# Designing a minibinder for a bacterial cyclic nucleotide-binding domain

The binder covers a long, partly hydrophobic helix near the target's C-terminus, along with neighbouring strands and loops. The target is a bacterial cyclic nucleotide-binding domain-containing protein, and the binder is a three-helix chain of 74 residues. All structures and binding outcomes here are computed, and none has been measured experimentally.

Target: MSVDLNLIKEFRIFSSILDNPEAIRMIADIIEVRHFPAGEPLITEGETGDEMFLLISGAVRVVKLTRNAEEYTVAEHKAENRPIFGELALMDADRRSASIRALEDSLTYVVHRDAFHQFGDQHPEIALPITREIAKVLCRHLRMVNADVILLFDALVNEIETSQL

Starting binder: SEKRKKALEKILKAIQKLKAKIQEAAAQGEGEEIFIPWLDILEMMEEVVKKVLSGDNDDAKEKLAEIRDELIQV

Modelled complex:
Amino acid sequence: MSVDLNLIKEFRIFSSILDNPEAIRMIADIIEVRHFPAGEPLITEGETGDEMFLLISGAVRVVKLTRNAEEYTVAEHKAENRPIFGELALMDADRRSASIRALEDSLTYVVHRDAFHQFGDQHPEIALPITREIAKVLCRHLRMVNADVILLFDALVNEIETSQL
Amino acid sequence: SEKRKKALEKILKAIQKLKAKIQEAAAQGEGEEIFIPWLDILEMMEEVVKKVLSGDNDDAKEKLAEIRDELIQV
């Protein structure tokens, strides 16, 4: 099972290198192809992880344990949407914040943090735009979520603590 | 009061819509770790609204204080 260069191009984080065949091949050289049968975990909450996953085929479910140890579904990913998960592990190794399990037989392209860092040291002109794309997505989502949640909380407080209705 | 009930139902739908929006963003593989504290807060808010709509106001203000403390920590 080899890396398909055309599938790499379908992932948003590589949008900066789409017209650069040499960069695409270099990225493919640091990719490990990994298969997960239905039901198998890709990522387990609480474990330290250093891998980012690109979903090539299949489907996965992201779950989190609540404070009461009850399972909560965060998201489901289908390969046609070309999702990526574990990308924060490329920046720094830390505990996984959620678990990910295969819903069906799934194929992934895996990028190891050390390989990405070594690649970036050798080819910063390629790695920097990729890293910037990841940062832009995170910044946009942080700004969007923060303001929206605060506005809804303020509205809720006003309705519950107001005696004027 | 019917006006309050309608306002709370509107807030509930907005909470559910925002949860779905965040879950859709997470489905695109865009930093689900950053979303988890916010999804927890939205779930707490949803529980408060649902209890108040069902006529159970007993600990609503205490729950709002808990949520406020969580918001300060994120």

Each variant is made from the baseline, the best design so far, and compared with it. Mutated residues belong to the binder, and the partners they contact belong to the target.

## Variant 1: I34F + R68Y + E70W

I34 rests against L142, R68 lies on F153, and E70 forms a salt bridge with R67. What happens when all three become aromatic?

Result: Predicted binding is weaker, and the baseline stays. No reliable pose emerges, so contacts cannot explain the loss.

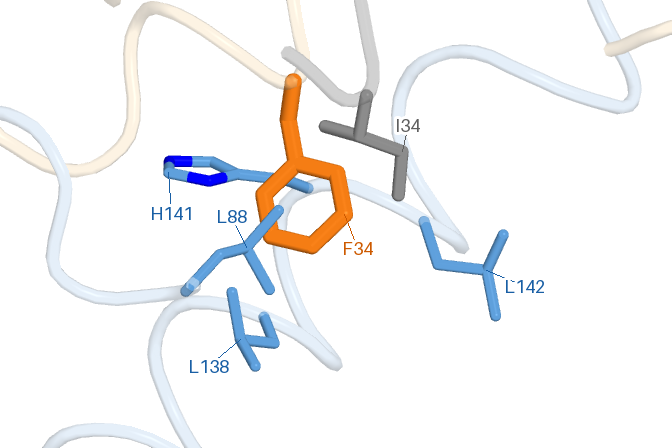
I34F beside target L88, L138, H141 and L142, with the old side chain gray, the new one orange and target residues blue. Only one of the repeated predictions is pictured each time, with dashes for its possible hydrogen bonds; the text counts only contacts that most of the models share.

## Variant 2: R4H + E33D + I36V

In the binder, R4 hydrogen-bonds to the E159 backbone, E33 touches L88, and I36 sits against K64, S97 and A98. How do smaller side chains fare?

Result: Predicted binding is essentially unchanged, so none is kept. H4 still bonds to E159, and V36 retains its partners while adding V74. D33 makes a backbone hydrogen bond to S97 but approaches the like-charged E87, so gains and costs may cancel.

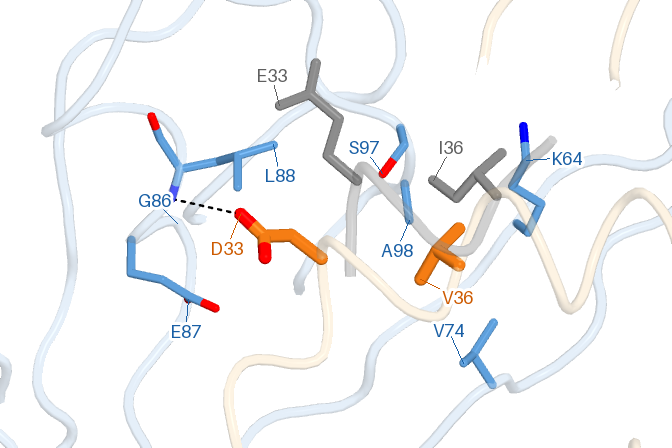
I36V and E33D near target K64, G86, E87, L88 and S97.

## Variant 3: I15F + A27M + E30R + E33W

I15 grazes L152, A27's backbone bonds to H77, E30 pairs with R12, and E33 touches L88. What do added bulk and a reversed charge do?

Result: The design is far less likely to bind, by the model, and is dropped. Its pose is uncertain, though repulsion between the new arginine and target R12 is one possible cause.

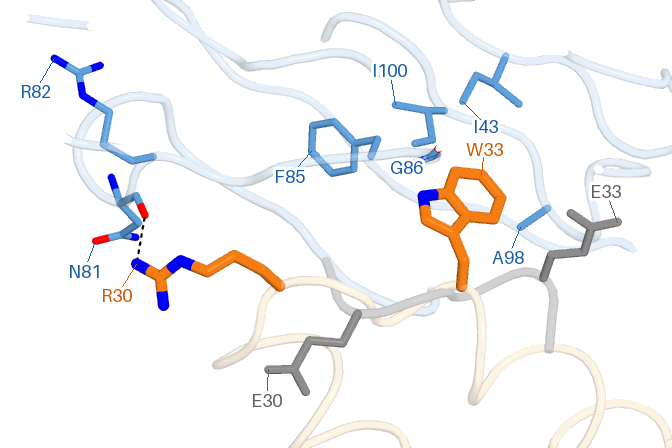
E33W and E30R with target N81, R82, F85 and G86.

## Variant 4: R4K + A25L + G29K + E33Y

R4 and E33 contact E159 and L88 respectively, A25 has no steady partner, and G29 brushes H77, P83 and I84. Does this set change anything?

Result: The predicted effect is neutral, leaving the baseline in place. L25 reaches M144, K29 meets N81, and Y33 bonds to H77. These gains may be offset as K4 loses its hydrogen bond and binder E70 its salt bridge.

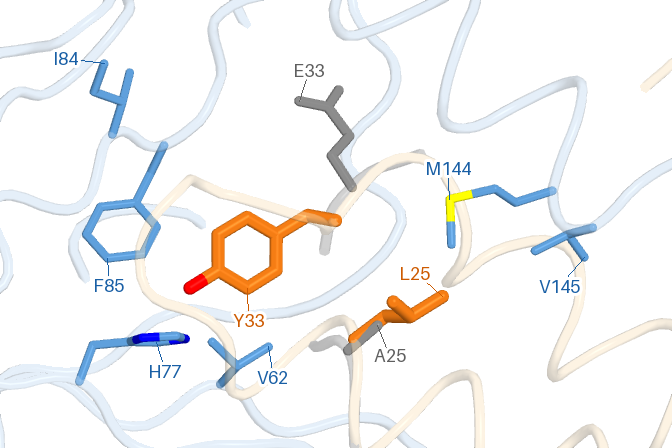
E33Y and A25L near target H77, F85 and M144, with the old binder overlaid on the new pose.

## Variant 5: A14G + E33D + W38F

A14 touches L152, E33 touches L88, and W38 lies across V145, N146 and V149. What follows from trimming each?

Result: Predicted binding is much stronger, and this becomes the baseline. D33 hydrogen-bonds to the backbone of G86, E87 and L88, F38 adds L142, and G14 barely reaches L152. The short aspartate seems to fit the loop despite nearby acids, but E33D brought no net gain in variant 2, so its neighbours probably matter.

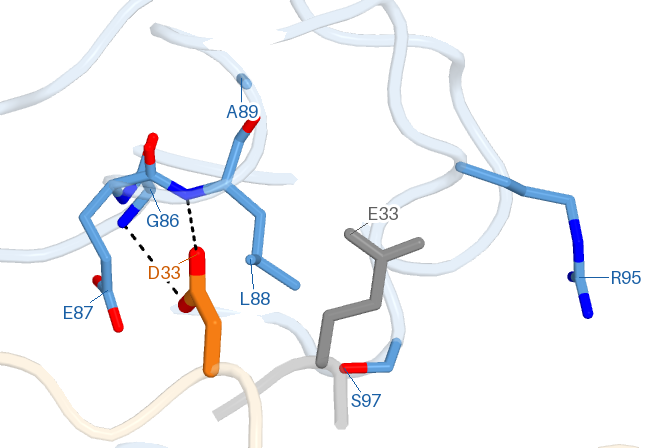
E33D at target G86, E87, L88 and S97.

## Variant 6: A25L + I34L + P37K + E43D

A25 now touches M144, and I34 contacts L88, L138, H141 and L142. P37 has no steady partner, while E43 lies on Y72. How does this combination compare?

Result: It is expected to enhance affinity, and all four mutations carry forward. K37 pairs with D94 and hydrogen-bonds to S97 and the R95 backbone, while D43 bonds to Y72 and pairs with K64. L25 stays on M144, and L34 keeps only L138 and H141. The new polar links plausibly drive the gain.

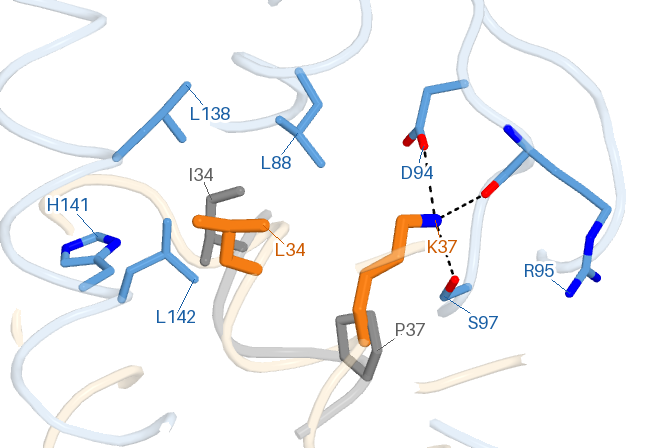
I34L and P37K with target L88, D94, R95, S97, L138 and H141.

## Variant 7: Q23L + M44E + R68V

Q23 hydrogen-bonds to the T73 backbone, M44 touches R67, and R68 rests on F153. What is the effect of changing their polarity?

Result: The predicted effect is negative, and the baseline holds. E44 gains a salt bridge with R67, and V68 stays on F153. L23 touches V74 but cannot keep the hydrogen bond, which may outweigh the new bridge.

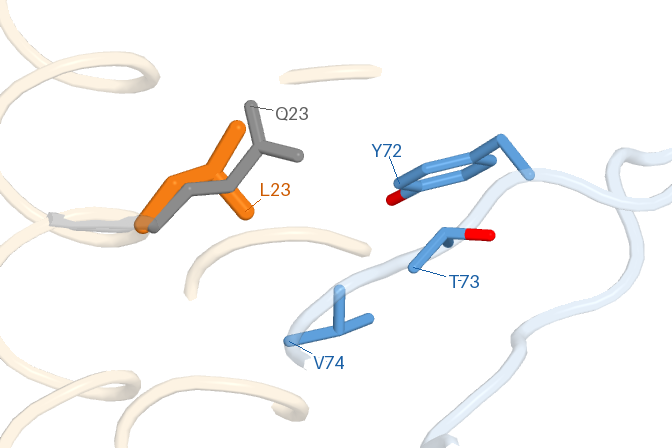
Q23L beside target Y72, T73 and V74.

## Variant 8: L18K + E32S + L42M

L18 covers D148, V149 and L152. E32 contacts V62, H77, F85 and E87, and L42 meets V149. How do the replacements perform?

Result: Predicted binding is reduced, so they are discarded. K18 pairs with D148 but leaves the hydrophobic residues, and binder K21 loses its own bridge to D148. S32 keeps only the backbone bond to E87, while M42 stays on V149. Lost packing is a likely cost.

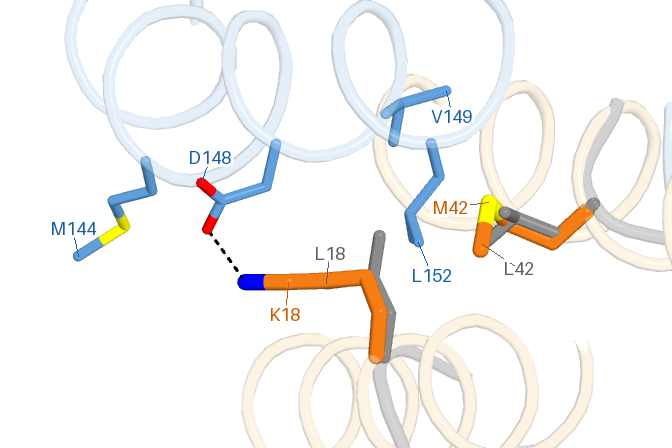
L18K and L42M near target M144, D148, V149 and L152.

## Variant 9: I36V + K37R + R68W

I36 sits against K64, S97 and A98, K37 links L88, D94, R95 and S97, and R68 lies on F153. Are these substitutions equivalent?

Result: The model makes this variant less likely to bind, and it is set aside. V36 and W68 keep their partners, but R37 retains only the D94 salt bridge. Positive charge alone seems insufficient here.

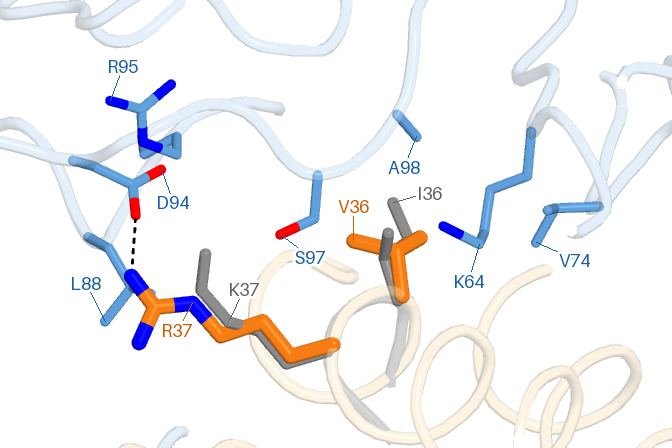
I36V and K37R with target K64, D94, R95, S97 and A98.

## Variant 10: I36V + L71I + V74I

I36 has those same partners, L71 touches F153, and the binder's V74 has no steady contact. What do three conservative swaps do?

Result: Predicted binding is improved, giving a new baseline. V36 and I71 keep their contacts, and I74 grazes L142. Elsewhere, binder D40 bonds to S97 and binder E47 pairs with R67, while D43 loses its bridge to K64. Subtle repacking may be responsible, but no single mutation can be credited.

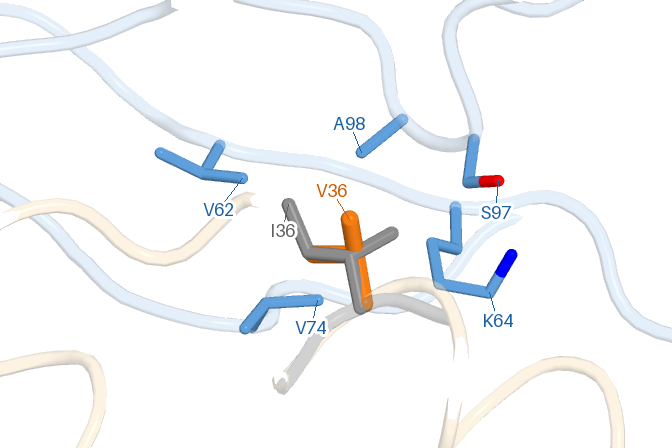
I36V among target V62, K64, V74, S97 and A98.

## Variant 11: R4L + G29Q + L39D

R4 hydrogen-bonds to S163, G29 bonds backbone to backbone with I84, and L39 lies against K64 and V74. How does the interface respond?

Result: These mutations are expected to reduce affinity sharply and are not kept. The pose shifts, L4 touches S163 without bonding, Q29 bonds to H141 instead of I84, and D39 has no steady partner. A charge probably suits this packing site poorly.

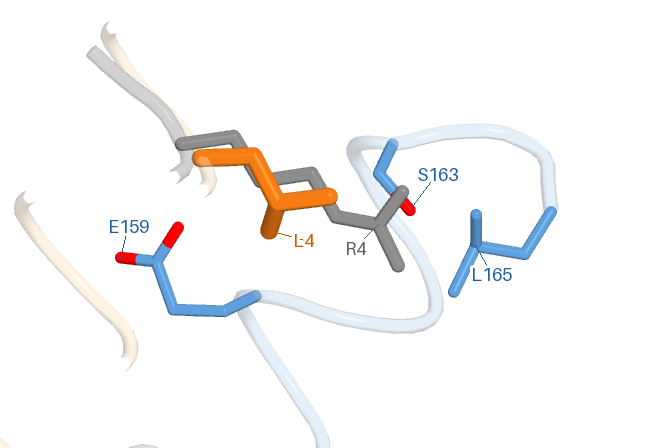
R4L near target E159, S163 and L165, with the old binder overlaid on the new pose.

## Variant 12: E32V + D33G + D43L

E32 touches V62 and F85, D33 bonds to the G86–L88 backbone, and D43 bonds to Y72. What happens without these three acids?

Result: Predicted binding is weaker, so the baseline remains. V32 loses F85, G33 keeps just a backbone bond to E87, and L43 moves to K64. The missing side-chain hydrogen bonds probably contribute.

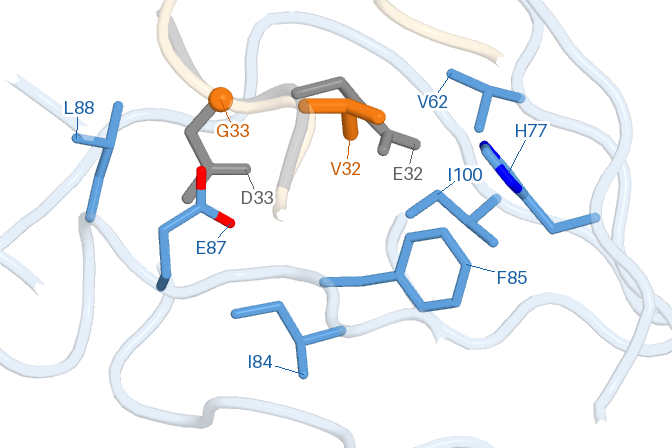
D33G and E32V near target V62, F85, E87 and L88.

## Variant 13: K21L + L42K + L64P

K21 bonds to the M144 backbone and pairs with D148. L42 meets V149, and L64 contacts L156, V157 and I160. What does this trio do?

Result: The predicted effect is strongly negative, and the variant is dropped. L21 loses both polar links, and K42 leaves V149. P64 touches F153 and I160, but proline probably distorts the third helix.

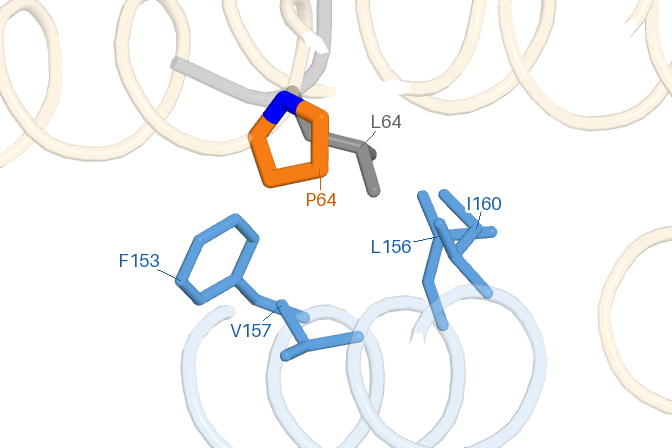
L64P beside target F153, L156, V157 and I160.

## Variant 14: L18S + F35M + K37D

L18 covers D148, V149 and L152, F35 lies on H141 and V145, and K37 pairs with D94. Where do these mutations lead?

Result: Predicted binding is greatly reduced, and none is retained. M35 keeps its partners, but S18 scarcely reaches the target and D37 holds only S97. Lost packing and an acid near target D94 are both plausible causes.

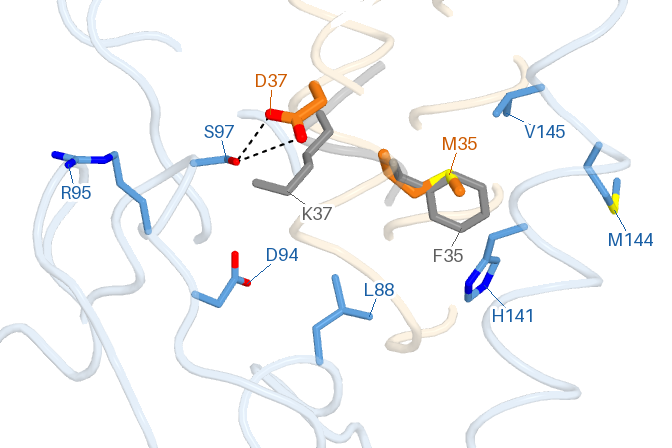
K37D and F35M with target D94, S97, H141 and V145.

## Variant 15: I11Y + K37F + I67V

I11 contacts A155, L156 and E159, K37 bonds to D94, R95 and S97, and I67 touches F153. How do two rings and a smaller branch fare?

Result: By the model, binding is much less likely, so the baseline stands. Y11 bonds to the L152 backbone and V67 stays on F153, but F37 has no steady contact. Losing the lysine's network again seems costly.

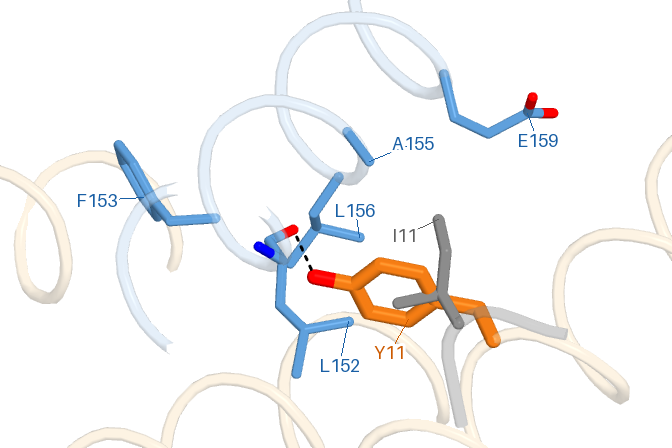
I11Y near target L152, A155, L156 and E159.

## Variant 16: I22P + E30K + D33E

I22 touches V145, E30 pairs with R12 and R140, and D33 bonds to the G86–L88 backbone. What is the combined effect?

Result: Predicted binding is far weaker, and the mutations are discarded. The pose shifts, K30 trades both arginines for E87, and E33 has no steady partner. P22 still touches V145 but may bend the first helix.

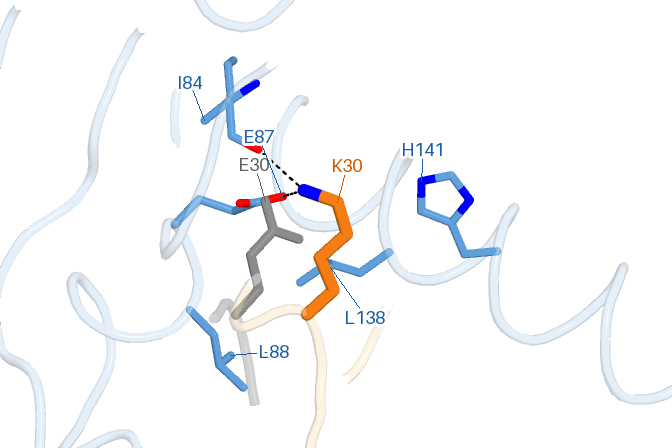
E30K near target I84, E87, L138 and H141, with the old binder overlaid on the new pose.

## What the target wants from a binder

Variant 10 is the best design, with a confidently modelled interface and much stronger predicted binding than the start. It carries A14G + A25L + E33D + I34L + I36V + P37K + W38F + E43D + L71I + V74I.

Final binder: SEKRKKALEKILKGIQKLKAKIQELAAQGEGEDLFVKFLDILDMMEEVVKKVLSGDNDDAKEKLAEIRDEIIQI

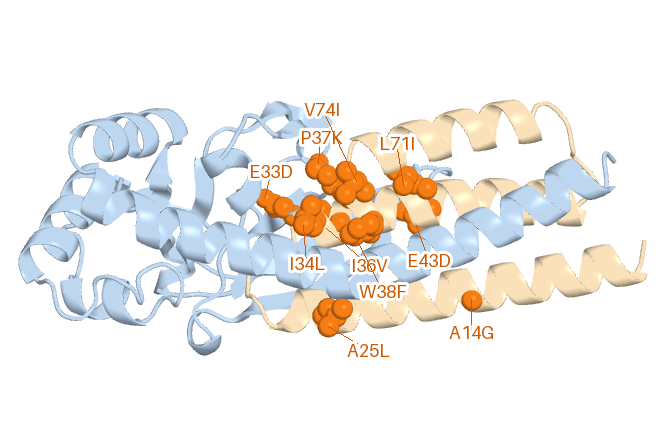
The final complex, with the target pale blue, the binder pale orange and side chains that differ from the start as orange spheres.

The predictions favor hydrophobic side chains along the target's long helix, supplied by binder I11, L18, F35, F38, L42, M45 and L64. Binder V36 and L39 pack against the strands and adjoining loop.

They also favor precisely placed polar groups: aspartate at 33 for the G86–L88 backbone, lysine at 37 for D94, R95 and S97, glutamate at 30 for R12 and R140, and lysine at 21 for D148.

The modelled losses argue against charges at packing positions 18, 39 and 42, charge reversal at 30 or 37, and prolines at helical positions 22 and 64. Because mutations always came in groups, each of these preferences is an inference.